# Recognising a helical surface of aldehyde:ferredoxin oxidoreductase

This site on aldehyde:ferredoxin oxidoreductase from Thermoprotei posed a problem of mixed chemistry. Its helices and loops presented aliphatic and aromatic side chains beside polar and charged ones, so a partner had to cover hydrocarbon without stranding groups that needed water or hydrogen bonds.

Target sequence: MKGLDPAGYDPRSLKGMVLNYAVSERGADHLWASAYAVDIPGLAGGRQATGEEKVRAVMDLEERNAIYDSAPLCKFGRNSYRWPELVKVINAVTGFGYTEDGLREVARRIIVFHRLINGTTRDEDRLPPRWLREPVEFEGSRLVVTEAEWEGMLGLYYRLRGYDEKGRPKEETLRALGIP

Starting minibinder, 71 residues: GIRSIIEKLKKLLEKENDPEGKALIRELIEMLENPDTTEEELREFLKKIIDYFAFYRFDKELFKILFEIMQ

No experiment stands behind these structures and binding outcomes; all are predictions. Each mutant was compared with its parent, the best design up to that point, and substitutions were carried forward only where stated.

## Ala54Leu and Lys60Trp

Ala54Leu with Lys60Trp was predicted to render the binder less potent. In the parent, Ala54 of helix 3 lay against target Ile110 and hydrogen-bonded through its backbone to target Tyr98, while Lys60 of helix 4 had no lasting partner. The mutant could not be placed reliably, so the cause remained unclear.

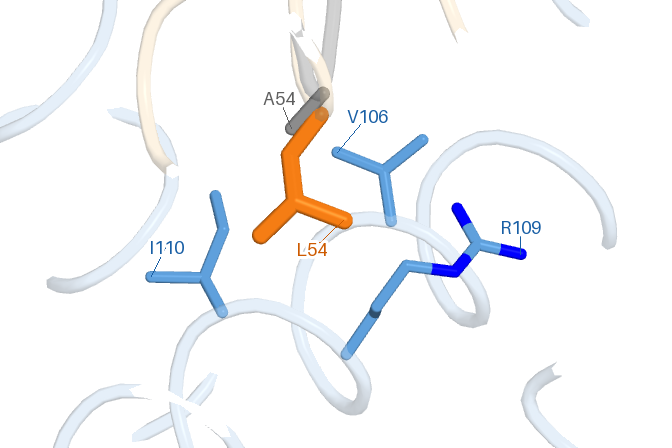
Ala54Leu laid onto the parent's pose, with the old side chain gray, the new one orange and target Val106, Arg109 and Ile110 blue. Each close-up shows one of several predicted models, with close polar atoms joined by dashes; the text counts only contacts that most of the models share.

## Phe55Asn

Phe55Asn was likely a setback. Phe55, on helix 3, had occupied a largely hydrophobic pocket lined by target Ile67, Ser70, Ala71, Ile90, Leu103, Val106 and Ile110. No dependable binding mode emerged with asparagine, whose small polar amide was presumably a poor replacement for the ring.

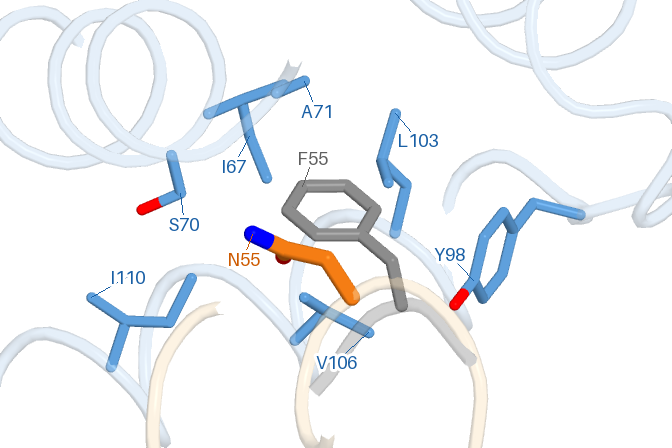
Phe55Asn laid onto the parent's pose, among target Ile67, Ala71, Tyr98, Leu103 and Ile110.

## Phe58Trp

With Phe58Trp present, the binder's grip was expected to hold. This loop residue had touched target Arg109 and Gly178. Tryptophan kept only the arginine contact, while binder Phe63 gained one with target Pro180. Either ring apparently served beside the arginine.

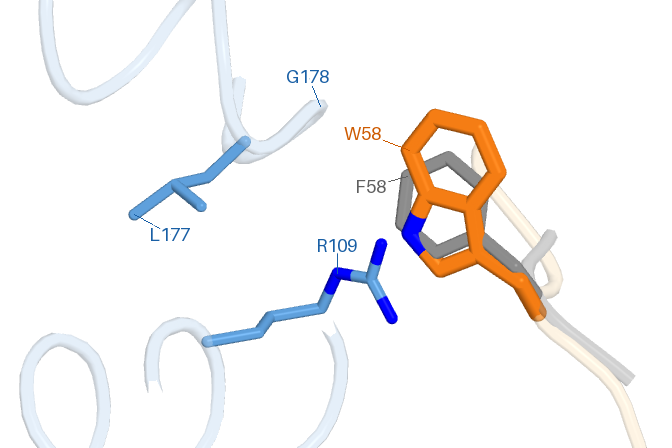
Phe58Trp beside target Arg109, Leu177 and Gly178.

## Asp51Leu and Phe55Asp

Asp51Leu with Phe55Asp lowered the predicted potency. Asp51, on helix 3, had hydrogen-bonded to target Ser70 and His114, which a leucine side chain cannot do, and aspartate at 55 offered a charge to a hydrophobic pocket. Either mismatch could have accounted for the result, and the mutant's placement was uncertain.

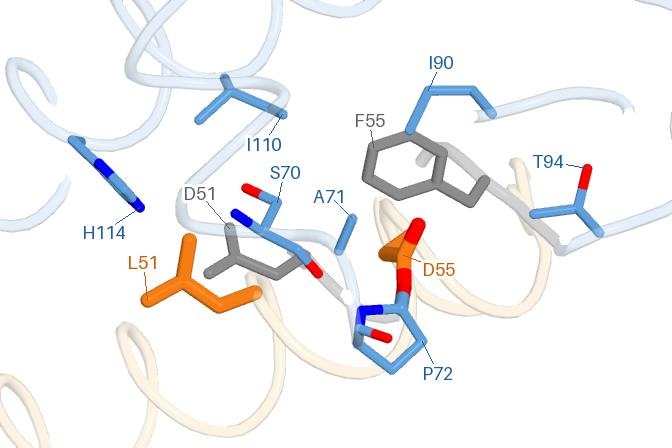
Phe55Asp and Asp51Leu with target Ser70, Ala71, Ile90, Ile110 and His114.

## Arg43Glu and Asp51Thr

Arg43Glu with Asp51Thr was probably a step backward. Arg43, on helix 3, had rested on target Ile117 and hydrogen-bonded to its backbone. Glutamate could not donate that bond, and threonine may have fallen short of Asp51's partners. The modelled complex was too uncertain to confirm either idea.

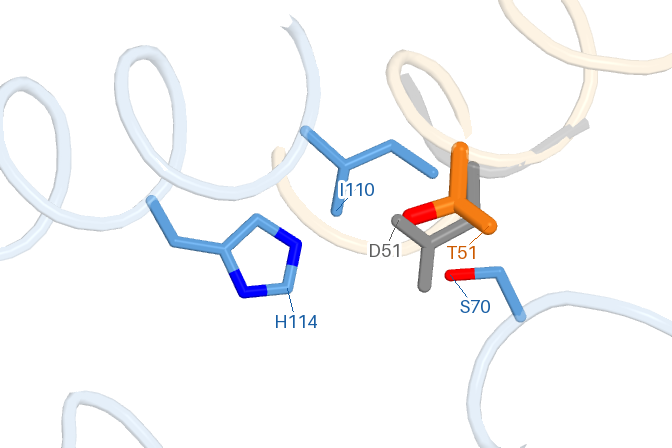
Asp51Thr laid onto the parent's pose, near target Ser70, Ile110 and His114.

## Phe55Trp and Phe63Leu

Given Phe55Trp and Phe63Leu, the binder's hold was predicted to stay about the same. Position 55 remained aromatic, and position 63 on helix 4, which had contacted target Arg109 and Phe113, remained hydrophobic. That conserved character may have sufficed, but without a trustworthy pose the fit of tryptophan in the pocket stayed in doubt.

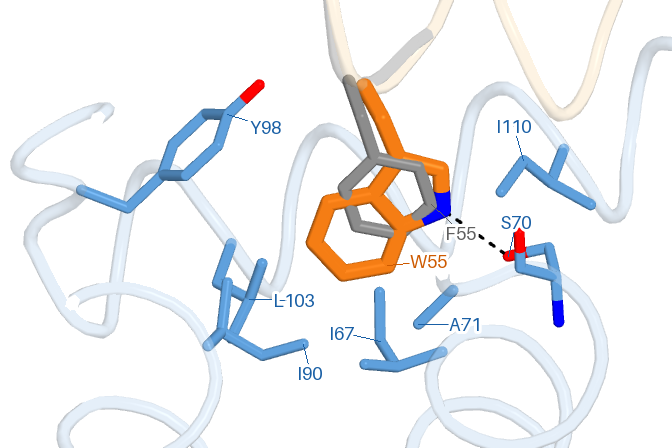
Phe55Trp among target Ile67, Ala71, Ile90, Tyr98 and Leu103.

## Arg43Lys and Met70Ile

Arg43Lys with Met70Ile rendered the binder far more potent in the prediction, and this mutant became the parent. Lys43 still lay on target Ile117 but lacked the backbone hydrogen bond. Ile70, on helix 4, met target Phe113, Leu116 and Ile117, as methionine had. Binder Leu66 gained target Phe113, while binder Ile50 and Phe55 lost target Ile117 and Val106, respectively.

These contacts did not explain so large a gain. The stiffer, branched isoleucine may have covered the hydrophobic patch at a lower entropic cost, but neither substitution was tested alone.

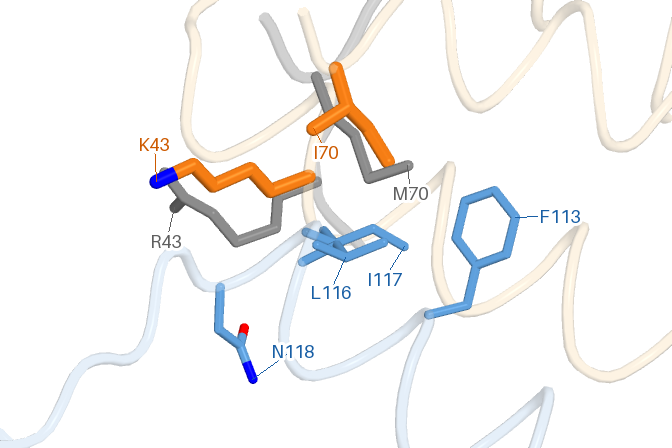
Met70Ile and Arg43Lys with target Phe113, Leu116, Ile117 and Asn118.

## Ala54Leu and Phe58Ala

Ala54Leu with Phe58Ala was likely detrimental. Leu54 preserved alanine's contacts with target Tyr98 and Ile110, whereas Ala58 no longer reached target Arg109. Loss of the ring was a plausible cause, although leucine at 54, also present in an earlier unfavorable pair, may have contributed.

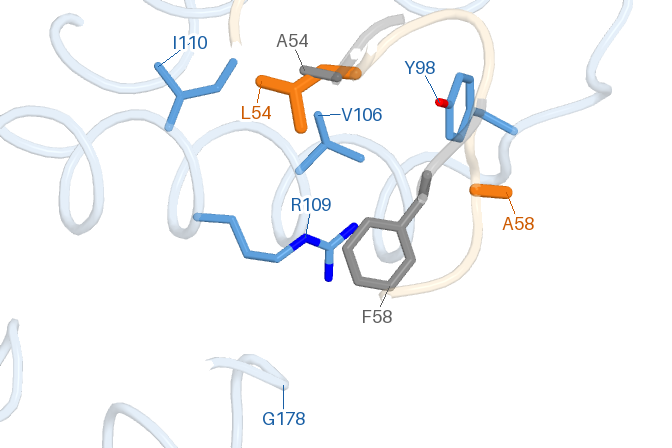
Ala54Leu and Phe58Ala with target Tyr98, Val106, Arg109, Ile110 and Gly178.

## Phe63Leu

With Phe63Leu alone, the computed hold was essentially unchanged. Leucine gave up target Arg109 but stayed on target Phe113, and binder Lys47 added packing against target Asn118. An aromatic ring therefore seemed dispensable at 63.

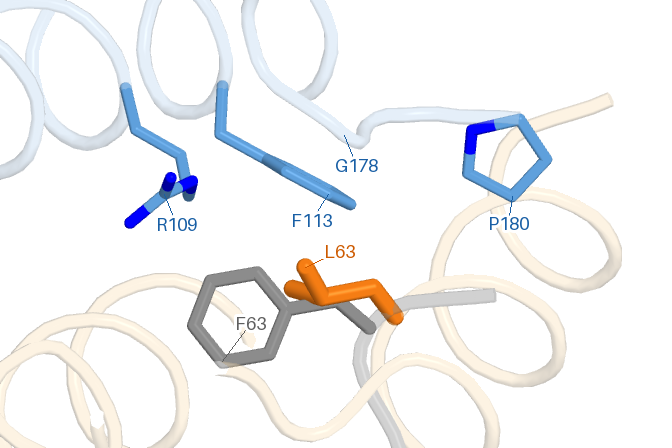
Phe63Leu near target Arg109, Phe113, Gly178 and Pro180.

## Leu66Ser

Leu66Ser left the binder neither more nor less potent in the model. Serine at this helix 4 position still touched target Phe113. Binder Ile70 lost that ring, while Phe55 regained target Leu103 and Val106. A large hydrophobic side chain appeared unnecessary at 66.

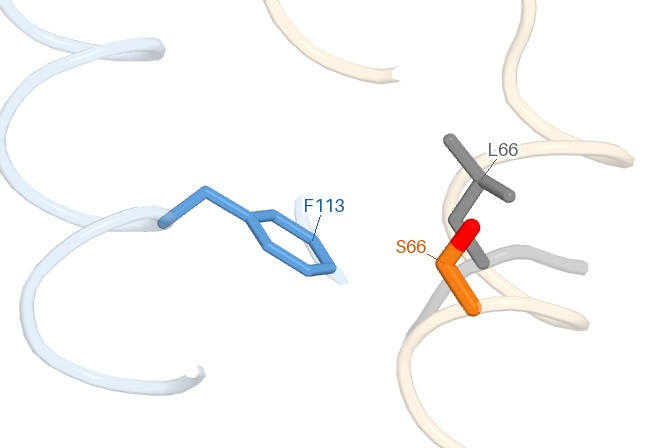
Leu66Ser beside target Phe113.

## Lys64Met and Leu66Tyr

Lys64Met with Leu66Tyr was likely a severe setback. On the parent's helix 4, Lys64 had leaned on target Pro180 and Leu66 on target Phe113; the mutant found no convincing orientation. Tyrosine may have crowded the target's ring, or the lysine's charge may have mattered, but the two effects could not be separated.

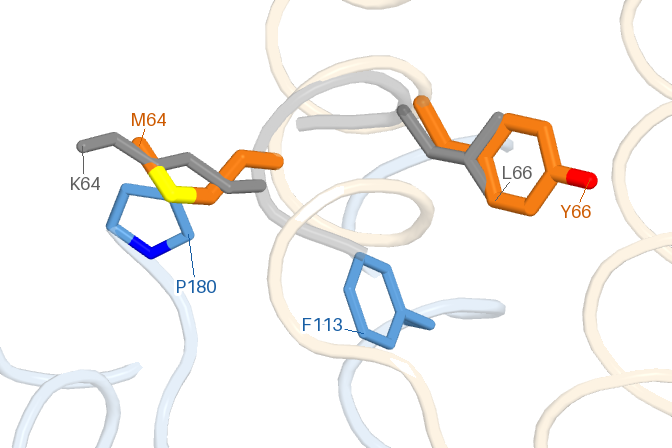
Lys64Met and Leu66Tyr with target Phe113 and Pro180.

## Lys64Phe and Ile70Ser

With Lys64Phe and Ile70Ser in place, the hold was expected to loosen greatly. Phe64 retained target Pro180, but the binder's new serine lost target Phe113 and Leu116, keeping only Ile117. Binder Phe63, Leu66 and Phe67 lost target Arg109, Phe113 and Pro180, respectively, although Ile50 regained target Ile117. Helix 4 seemed less well seated, plausibly for want of hydrocarbon at 70, though replacing Lys64 may also have hurt.

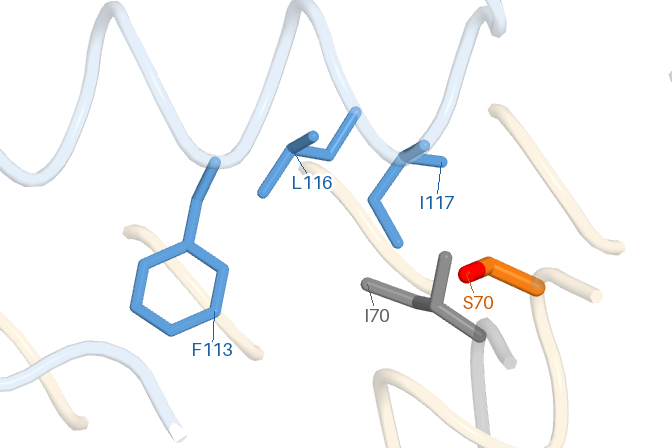
Ile70Ser facing target Phe113, Leu116 and Ile117.

## Lys47Gly and Asp51Ala

Lys47Gly with Asp51Ala was predicted to make the binder far less potent. Lys47, on helix 3, had lain across target His114 and Ile117 and hydrogen-bonded to Asn118. In this parent, Asp51 bonded to target Ser70 and His114 and formed a salt bridge with Arg26. Removing both functional groups probably dismantled this polar network, and glycine may also have weakened the helix. No reliable complex was obtained.

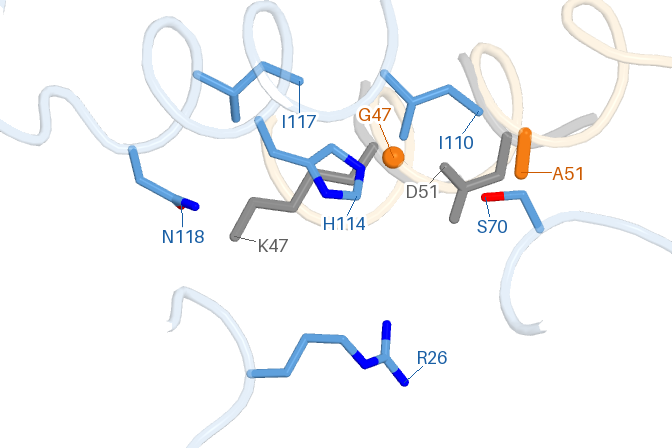
Asp51Ala and Lys47Gly with target Arg26, Ser70, His114, Ile117 and Asn118.

## Asp51Asn

Asp51Asn was likely an improvement, and it was carried forward. Asparagine kept the hydrogen bond to target His114 and still touched Ser70, but surrendered the hydrogen bond to that serine and the salt bridge to target Arg26. Binder Lys47 gained a salt bridge with target Glu25, and Phe55 recovered target Val106. Position 51 thus needed no negative charge, and a neutral amide may have left the nearby lysine freer to pair with the target.

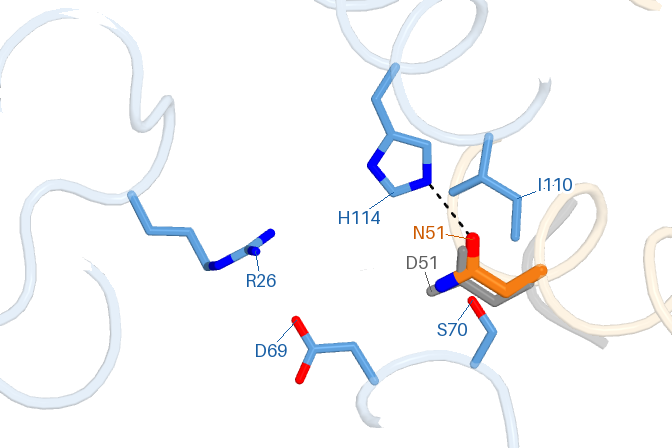
Asp51Asn among target Arg26, Asp69, Ser70, Ile110 and His114.

## Phe67Tyr

With Phe67Tyr, the modelled grip neither tightened nor loosened appreciably. Both rings reached from helix 4 to target Leu116, Leu174, Ile179 and Pro180. The added hydroxyl found no hydrogen-bond partner on the target and seemed merely tolerated.

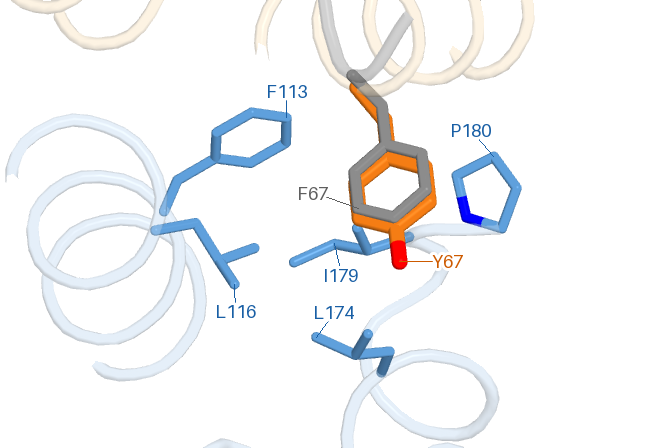
Phe67Tyr with target Phe113, Leu116, Leu174, Ile179 and Pro180.

## Leu46Met and Ile50Val

Leu46Met with Ile50Val raised the predicted potency, and both helix 3 substitutions passed into the parent. Met46 lay on target Ile117, as leucine had. Ile50 had touched only target Phe113, whereas the smaller valine also met Ile110 and His114. Binder Phe67 lost target Ile179. Less bulk at 50 may have let the helix settle closer, though methionine's share was unknown.

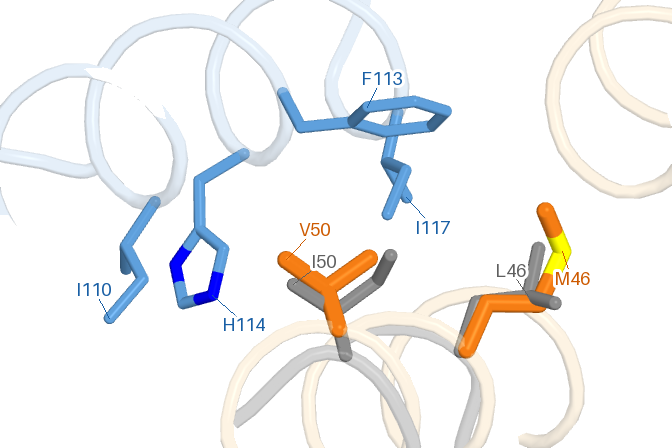
Ile50Val and Leu46Met with target Ile110, Phe113, His114 and Ile117.

## Ala54Ser and Ile70Met

Ala54Ser with Ile70Met was likely a setback. The contacts offered no explanation, since Ser54 still met target Ile110, and Met70 still met target Phe113, Leu116 and Ile117. A hydroxyl beside hydrocarbon, or the return of a flexible side chain at 70, could each have carried a cost.

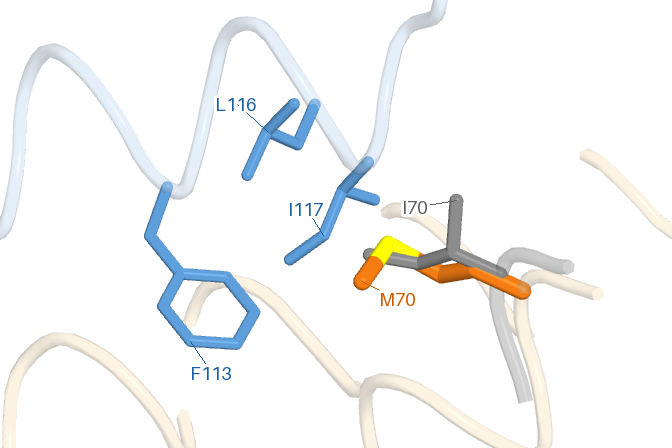
Ile70Met against target Phe113, Leu116 and Ile117.

## The resulting design and the site's preferences

The best design combined Arg43Lys, Leu46Met, Ile50Val, Asp51Asn and Met70Ile. It was predicted to bind far better than the starting minibinder, with a confidently modelled interface.

Final sequence: GIRSIIEKLKKLLEKENDPEGKALIRELIEMLENPDTTEEELKEFMKKIVNYFAFYRFDKELFKILFEIIQ

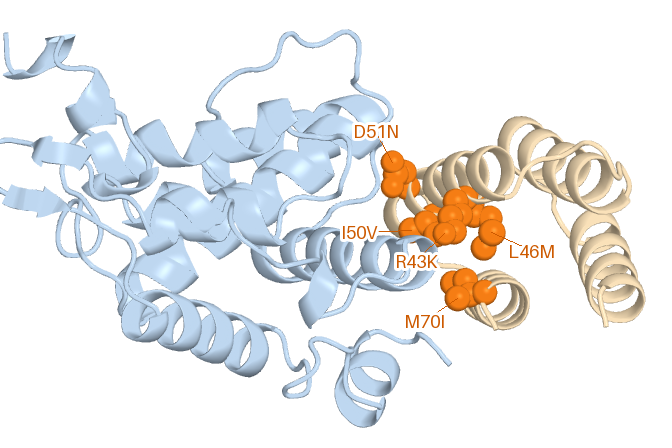
The final complex, with the target pale blue, the binder pale orange and the side chains that differ from the start as orange spheres.

The predictions favored a binder that covered two hydrophobic regions. Phe55 filled the pocket around target Ala71, Ile90, Leu103 and Val106, with its backbone bonded to Tyr98. Met46, Val50, Ala54 and Ile70 covered the target helix bearing Ile110, Phe113, Leu116 and Ile117, with Lys43 alongside, although the evidence for these five residues came only from paired substitutions. For the neighboring polar groups, the models favored a neutral amide at 51 facing target His114 and a lysine at 47 reaching target Glu25 and Asn118.

There was latitude for phenylalanine or tryptophan at binder position 58, phenylalanine or leucine at 63, leucine or serine at 66, and phenylalanine or tyrosine at 67. The clearest thing to avoid was a small polar residue at 55. With the caution due to double mutants, the predictions also disfavored leucine, threonine or alanine at 51, leucine or serine at 54, glutamate at 43, truncation at 47 or 58, hydrophobic replacements for Lys64, tyrosine at 66, and serine or methionine in place of Ile70.